The site considered here, on a putative Se/S carrier protein-like domain-containing protein from Tissierellia, poses a problem of mixed chemistry. It spans a helix, strands and the C-terminal tail, where hydrophobic side chains lie among charged ones and backbone groups are open to hydrogen bonding. A binder has to cover the nonpolar surface without depriving the polar groups of partners. The binder is a 118-residue nanobody, and all structures and binding changes described here come from a computational model that evaluates predicted interfaces, not from measurement.

Target sequence: MDYKHYICVFKSKNMAVYMLTILERLGHKNFQLISTPCGIKAGCSYSIKFSNMRYFTIIEREAIKIGAEIEGVYLAERRNGRRIIKKVII

Starting nanobody: EVQLVESGGGLVQPGGSLTLSCAASGFDVRYNAMAWYRQAPGKKRELVAAIKILGRIKYMDSVKGRFTISRDNAKNSVYLQMNSLRAEDTAVYYCARIQVVSPEDTSWGQGTLVTVSS

Co-folded model of the target and the binder:
């Protein structure tokens, strides 16, 4: 089965955890904390997973308010058993 | 299925204007980076203008101040207003959806021919 999702990666360590706390407090339910895939960033860090780019505007709006810097957004998909991660042009 | 259909090309005299249109289906132009490219005979396809998801716009240097990219989210369409056209602008113009940085994932329209000559 083919599967795709998006991953928002922040420049600052632990910013994803803080951002998710804010998003949940505001009542947003379309975001999930995940470990940052090794192909994107080495080391132990977290990122925010979401299903559709329309939800990215919510992250970007809140990131501006708190001064959080977004490193990038990535499309993760599995096609024919292969995992592919590509940087999205935002 | 993703489709991009360009229209509005034609023959125009130097100094003239044209508006190119790109009707998109199968995706939402609001949530994708969209671009116009052009290709003259014997030359490589080159970026003319892009409008990114967050609204930032980029133009190639030779078209700045003459060309304007825009999008209409309600019509799911992207436009290129071309003013002060020059012979060097003669090319097939392509609408493109650029979702990711990898060029193999770009979706292209069929192209519309713009000819600038007397």
């Amino acid at each position: 089965m083919d599967y795709k999702h998006y991953i928002c990666v922040f420049k600052s360590k632990n910013m994803a955890v803080y951002m998710l706390t804010i998003l949940e407090r505001l009542g947003h339910k379309n975001f999930q904390l995940i470990s940052t895939p090794c192909g994107i960033k080495a080391g132990c860090s977290y990122s925010i997973k979401f299903s559709n780019m329309r939800y990215f505007t919510i992250i970007e709006r809140e990131a501006i308010k708190i001064g959080a810097e977004i490193e990038g957004v990535y499309l993760a998909e599995r096609r024919n058993g292969r995992r592919i991660i590509k940087k999205v042009i935002i | 299925e993703v489709q991009l259909v360009e229209s509005g090309g034609g023959l125009v005299q130097p100094g003239g204007s044209l508006t190119l249109s790109c009707a998109a289906s199968g995706f939402d132009v609001r949530y994708n980076a969209m671009a116009w490219y052009r290709q003259a005979p014997g030359k490589k396809r080159e970026l003319v203008a892009a409008i990114k998801i967050l609204g930032r716009i980029k133009y190639m240097d030779s078209v700045k101040g003459r060309f304007t990219i825009s999008r209409d989210n309600a019509k799911n369409s992207v436009y290129l207003q071309m003013n002060s056209l020059r012979a060097e602008d003669t090319a097939v113009y392509y609408c493109a959806r650029i979702q990711v940085v990898s060029p193999e994932d770009t979706s292209w329209g069929q192209g519309t021919l713009v000819t600038v000559s007397s």

Numbering is sequential along each chain and follows no antibody scheme. In the starting model, the nanobody's CDR1 and CDR2 loops meet the target's helix and tail, while CDR3 runs alongside target residues Lys86 to Ile89. Mutations are always in the nanobody. Each variant is built on and compared with the current lead, the best design so far, which is initially the starting sequence.

The first variant, V100G, gives a large predicted loss. In the current lead, Val100 of CDR3 rests against target Leu75, Lys86, Lys87 and Val88, whereas the glycine variant cannot be placed reliably on the target. Glycine removes the side chain and loosens the backbone, so it probably both uncovers this patch and unsettles the loop.

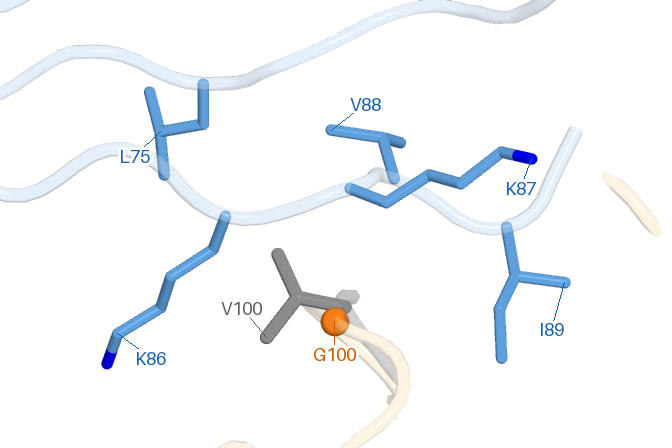
V100G is shown beside target Leu75 and Lys86 to Ile89, with the old residue in gray, the new in orange and the target's residues in blue. Each close-up shows one of several predicted models, with close polar atoms joined by dashes; a bond that most other predictions lack is treated as absent in the text.

K52S, in CDR2, leaves predicted binding about where it was. Lys52 lies against target Ile89 and Ile90, and serine gives up this packing for a hydrogen bond to the Ile90 backbone. The two interactions seem to be of similar worth, and the positive charge appears dispensable. The mutation is not carried forward.

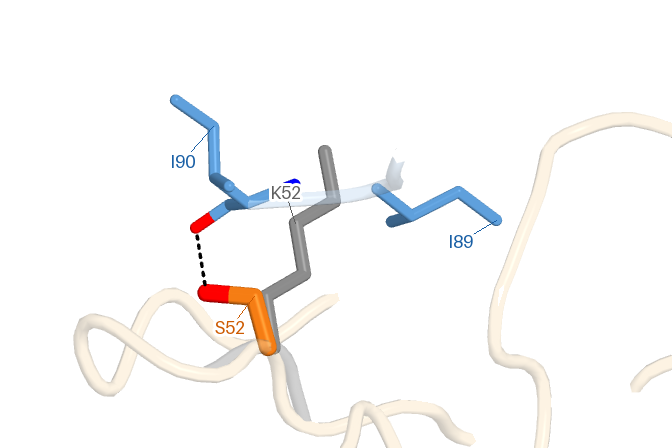
K52S is shown with target Ile89 and Ile90.

Q99A is computed to be strongly unfavorable. Gln99 in CDR3 hydrogen-bonds to target Tyr6 and pairs its backbone with that of target Ile89, but with alanine no dependable binding geometry emerges. Alanine could in principle keep the backbone bond, which suggests that the glutamine side chain matters, either through its polar contact or by supporting the loop's shape.

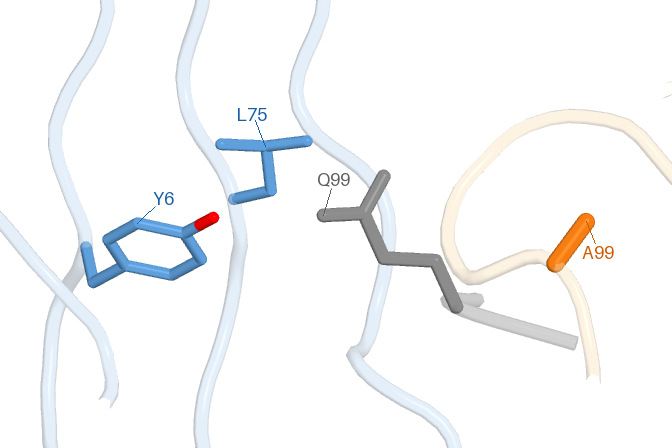
The Q99A site appears with target Tyr6 and Leu75.

In CDR1, Y31F makes little difference to the prediction. Tyr31 sits against Met53 and Arg54 of the target helix, and phenylalanine keeps both partners while also reaching target Thr57. The ring, which can lie along methionine and the aliphatic stem of arginine, seems to serve as well without its hydroxyl. The current lead keeps tyrosine.

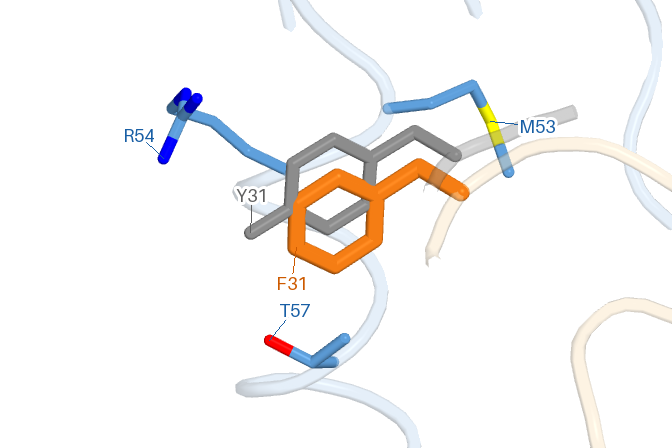
Y31F is drawn beside target Met53, Arg54 and Thr57.

The variant combining Y31I and L54W comes out far behind in the prediction. It removes the ring at position 31 and enlarges Leu54 of CDR2, which contacts target Phe56, Glu60 and Ile90 and shares a backbone hydrogen bond with Ile90. The new complex is too uncertain to interpret. Isoleucine may cover the helix poorly or tryptophan may crowd it, but the effects cannot be separated.

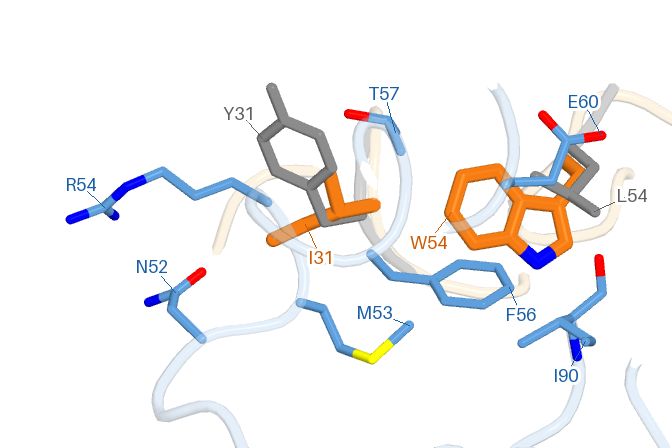
Y31I and L54W are laid onto the earlier design's pose, near target Met53, Arg54, Phe56, Glu60 and Ile90.

Pairing Y31W with K52Q is expected to hurt binding. In the current lead, Tyr31 meets target Met53 and Arg54, and Lys52 meets target Ile89 and Ile90. The variant therefore alters the hold on helix and tail at once, and since it yields no trustworthy pose, the contacts cannot show which mutation is responsible.

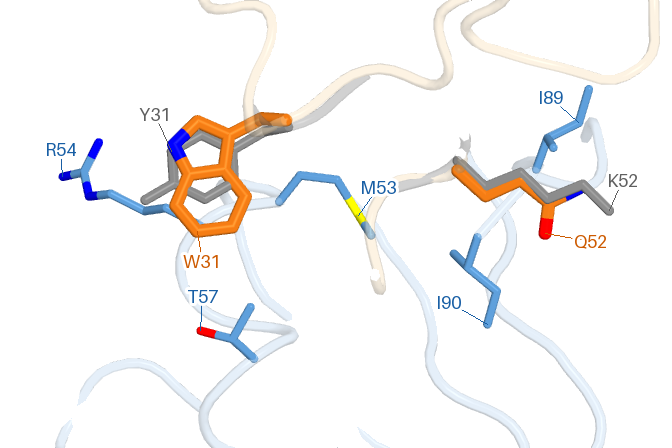
Y31W and K52Q are shown with target Met53, Arg54, Thr57, Ile89 and Ile90.

Together, Y31L and D105M are predicted to diminish binding sharply. Asp105 in CDR3 lies against target Lys86 and forms a salt bridge that neutral methionine cannot make, while leucine offers the target helix no flat ring in place of Tyr31. Either change could contribute, and the model does not settle on a convincing arrangement for the pair.

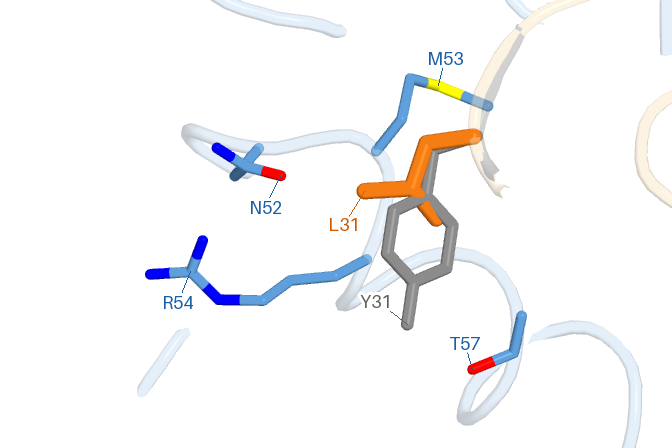
Y31L is laid onto the earlier design's pose, beside target Asn52, Met53, Arg54 and Thr57.

K52T is predicted to boost binding, and this variant becomes the current lead. Where lysine only rested on target Ile89 and Ile90, threonine hydrogen-bonds to the Ile90 backbone and also packs against that residue. Serine makes the same bond without a gain, so threonine's extra methyl group plausibly supplies the difference, letting a small side chain satisfy a polar group and cover nonpolar surface together. The gain comes even though nanobody Asp105 loses its packing against target Lys86.

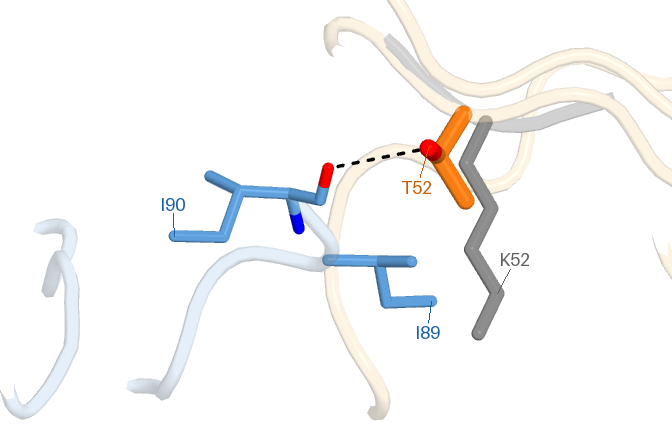
K52T is shown with target Ile89 and Ile90.

On this new background, Y31T brings a predicted loss. Tyr31 now spans target Met53, Arg54 and Thr57, and the shorter threonine fails to reach Thr57. Elsewhere, nanobody Asp105 regains its contact with target Lys86, and nanobody Val101 slips off target Ile89. Poorer coverage of the helix is a reasonable explanation, consistent with the tolerance of phenylalanine.

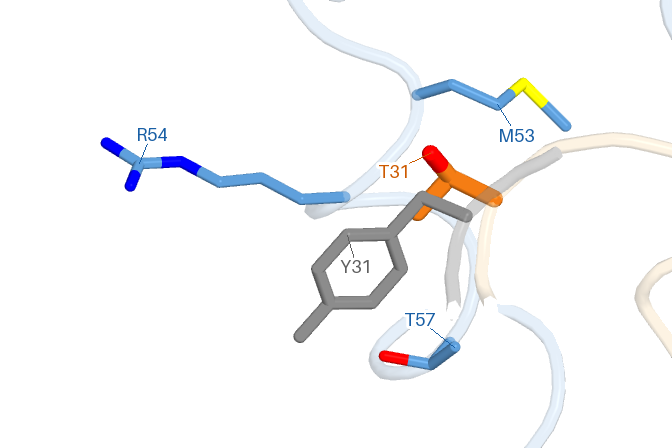
Y31T appears beside target Met53, Arg54 and Thr57.

The combination of I53T in CDR2 and S102D in CDR3 is computed to be unfavorable. Nanobody Ile53 packs against target Ile90, whereas threonine only grazes target Met53, Ile89 and Ile90, and the neighboring nanobody Leu54 loses its backbone bond to Ile90. Ser102 contacts target Lys86, but aspartate hardly reaches it despite the complementary charge. Nanobody Asp105 returns to that lysine, apparently without offsetting the looser fit at the mutated sites.

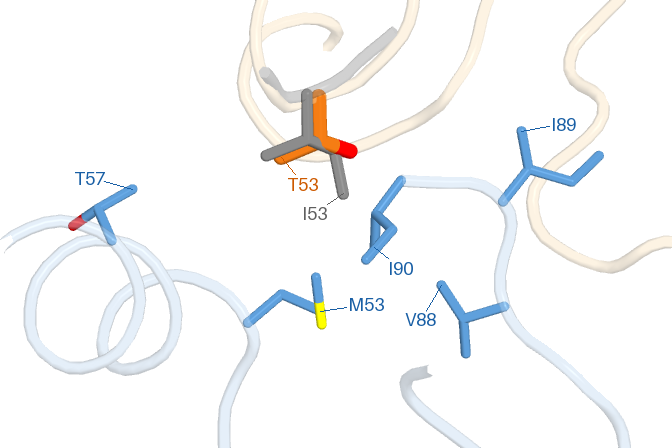
I53T is drawn with target Met53, Thr57, Val88, Ile89 and Ile90.

Y31W on its own comes out level in the prediction and is not adopted. Tryptophan covers target Met53, Arg54 and Thr57, as tyrosine does. The accompanying shifts at nanobody Asp105 and Val101 match those seen with Y31T, so they are unlikely to explain that variant's loss. The result also suggests that the earlier pair with K52Q suffered from the glutamine or from the combination, although the backgrounds differ.

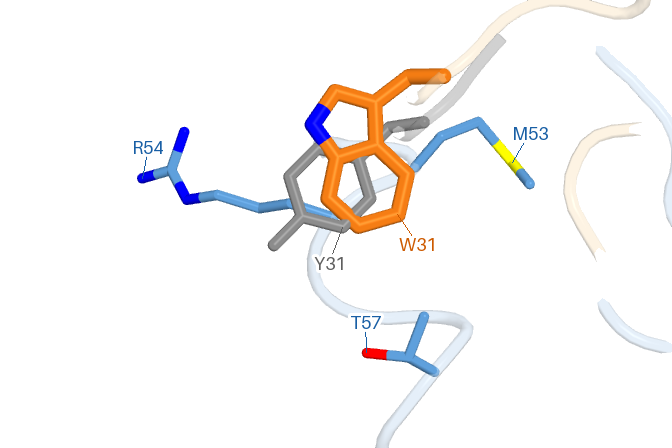
Y31W is shown beside target Met53, Arg54 and Thr57.

A variant carrying I53F and V100I falls behind in the prediction. Phenylalanine leaves target Ile90, the partner of nanobody Ile53, for Met53, Phe56 and Thr57 on the target helix. Ile100 keeps valine's contacts with target Leu75, Lys86 and Val88, while nanobody Val101 loses its packing against target Ile89. Both variants that alter position 53 weaken its contact with the tail, which may be the common cost, but neither isolates it.

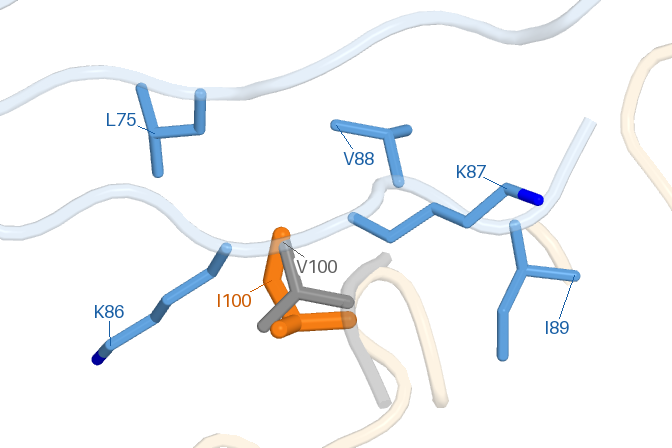
V100I appears with target Leu75 and Lys86 to Ile89.

A33I, in CDR1, is expected to hurt binding severely. The methyl group of Ala33 sits directly against target Ile89, and with isoleucine the model finds no reliable way to dock the nanobody. The likely reason is a lack of room, since added hydrophobic bulk helps only where there is space to receive it.

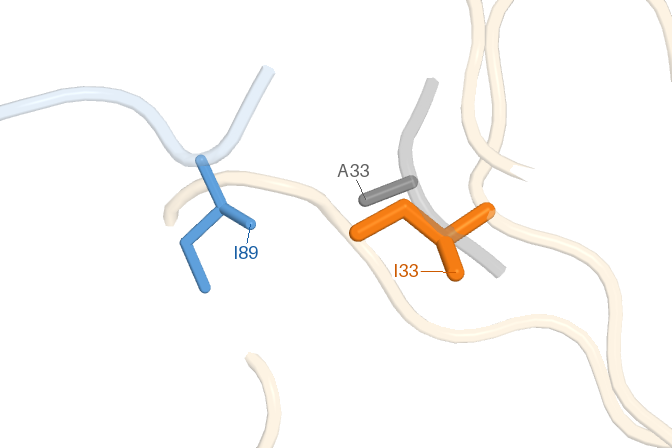
A33I is drawn next to target Ile89.

Within CDR3, V101L and S102N together are predicted to diminish binding. Leucine preserves the packing of Val101 against target Ile89, but the backbone hydrogen bond to target Lys87 disappears. Asparagine, meanwhile, only brushes target Lys86, against which Ser102 rested. Even conservative substitutions can apparently shift a loop enough to disturb backbone pairing, though either mutation could be the cause here.

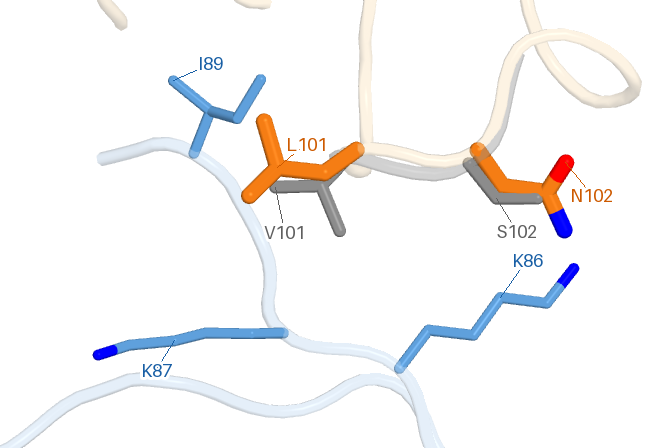
V101L and S102N are shown with target Lys86, Lys87 and Ile89.

Y31E with A33L produces a large predicted loss. The original residues cover target Met53, Arg54 and Thr57 on the helix and Ile89 on the tail, and the variant has no well-defined placement. Glutamate might complement target Arg54, but it sacrifices the ring, and leucine adds bulk where isoleucine was poorly tolerated. Both explanations fit the single mutations at these positions.

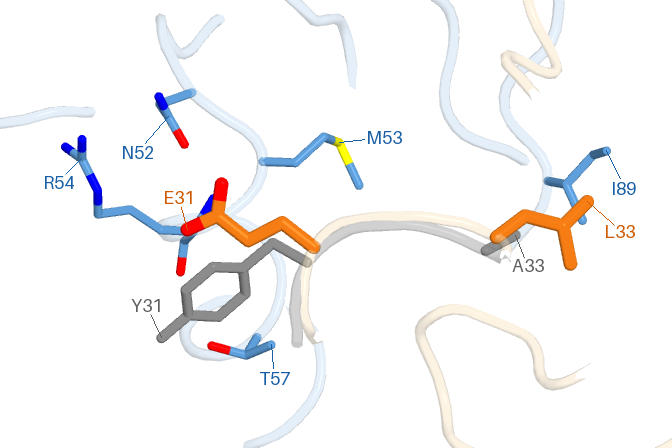
Y31E and A33L are laid onto the earlier design's pose, near target Met53, Arg54, Thr57 and Ile89.

I98L with V100F produces a large predicted gain, and both CDR3 mutations join Thr52 in the current lead. Phe100 keeps valine's contacts with target Leu75, Lys86 and Val88 and adds Lys87, a patch where the lysines' methylene chains extend the nonpolar surface. Leu98 only skims target Ile89, against which Ile98 packed, and nanobody Val101 also draws away from that residue. Better coverage at position 100 or a more comfortable loop shape could account for the gain, and neither mutation can be credited alone.

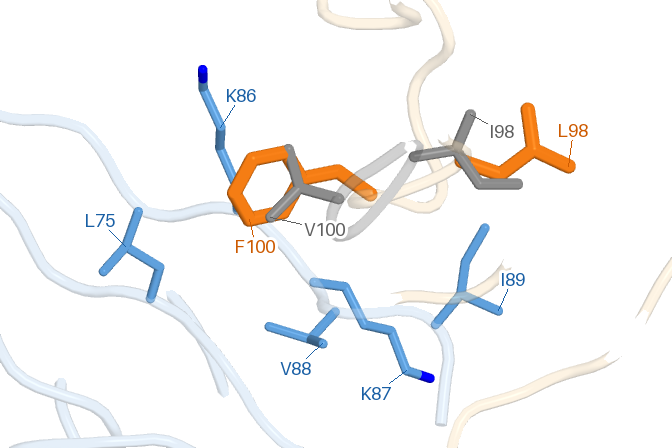
I98L and V100F are shown with target Leu75 and Lys86 to Ile89.

F100T is computed to be roughly neutral, so the current lead retains phenylalanine. Threonine touches the same target residues, Leu75, Lys86, Lys87 and Val88. In addition, nanobody Leu98 settles against target Ile89, and nanobody Glu104 forms a salt bridge with target Lys86. An aromatic ring thus appears unnecessary at position 100 in this background, although the new contacts may be compensating for its removal.

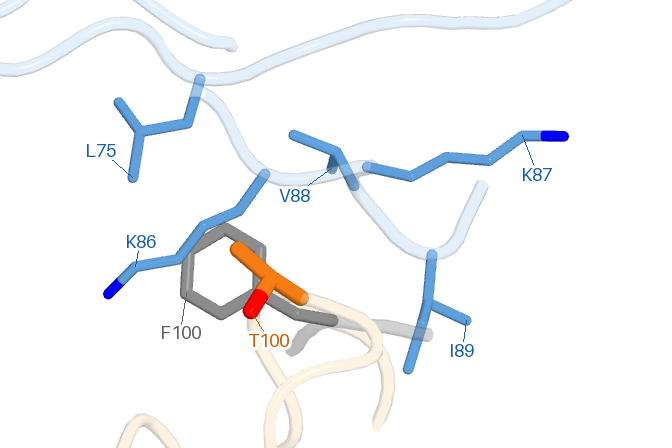
F100T is drawn beside target Leu75 and Lys86 to Ile89.

With L98A, predicted binding is essentially unchanged, and leucine stays. Both side chains make only glancing contact with target Ile89, so shortening the residue removes little from the interface. Any contribution of I98L to the earlier gain may therefore come from removing the β-branched isoleucine more than from adding leucine.

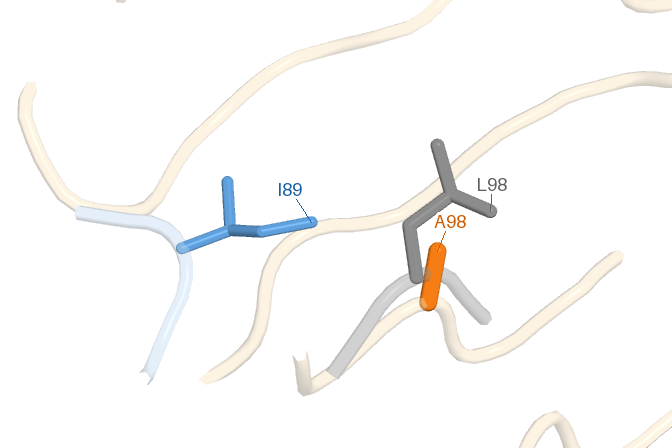
L98A appears next to target Ile89.

The best design overall carries K52T, I98L and V100F. It comes out far ahead of the starting nanobody in the prediction, and its interface is modelled with moderate confidence.

Final nanobody: EVQLVESGGGLVQPGGSLTLSCAASGFDVRYNAMAWYRQAPGKKRELVAAITILGRIKYMDSVKGRFTISRDNAKNSVYLQMNSLRAEDTAVYYCARLQFVSPEDTSWGQGTLVTVSS

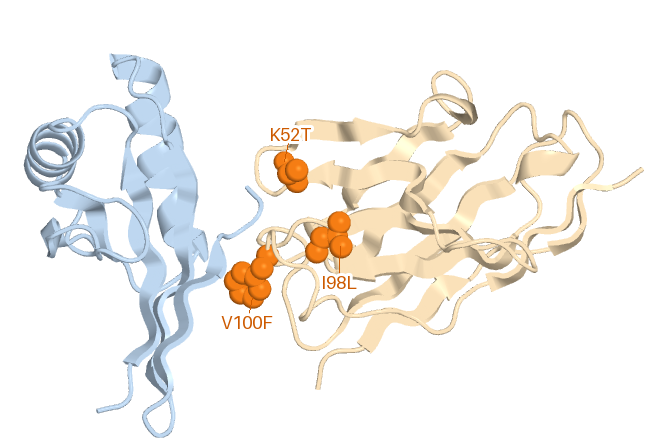
The whole final complex is shown with the target in pale blue, the nanobody in pale orange and the side chains that differ from the start as orange spheres.

The predictions favor a binder that pairs with the backbone of the target's C-terminal segment and surrounds those bonds with well-fitted side chains. Nanobody Val101, Gln99 and Leu54 make backbone hydrogen bonds to target Lys87, Ile89 and Ile90, respectively. At nanobody position 52, threonine is preferred, apparently because it combines a further hydrogen bond with nonpolar contact. Position 31 accepts any of the aromatic rings tried against the target helix, position 33 favors the small alanine, and position 99 favors glutamine over alanine, even though its bond to target Tyr6 is absent from the final model. Position 100 needs a side chain that covers the patch around target Leu75 and Val88, with phenylalanine and threonine serving about equally alongside Leu98, while position 98 accepts leucine or alanine alongside Phe100.

The predictions also support keeping nanobody Ile53 and Leu54 against target Ile90, Val101 and Ser102 in CDR3, and Asp105 within reach of target Lys86, although this evidence comes only from paired mutations. They argue most directly against bulk at position 33, against stripping the side chain from position 99 or 100, and against exchanging the ring at position 31 for a small polar residue.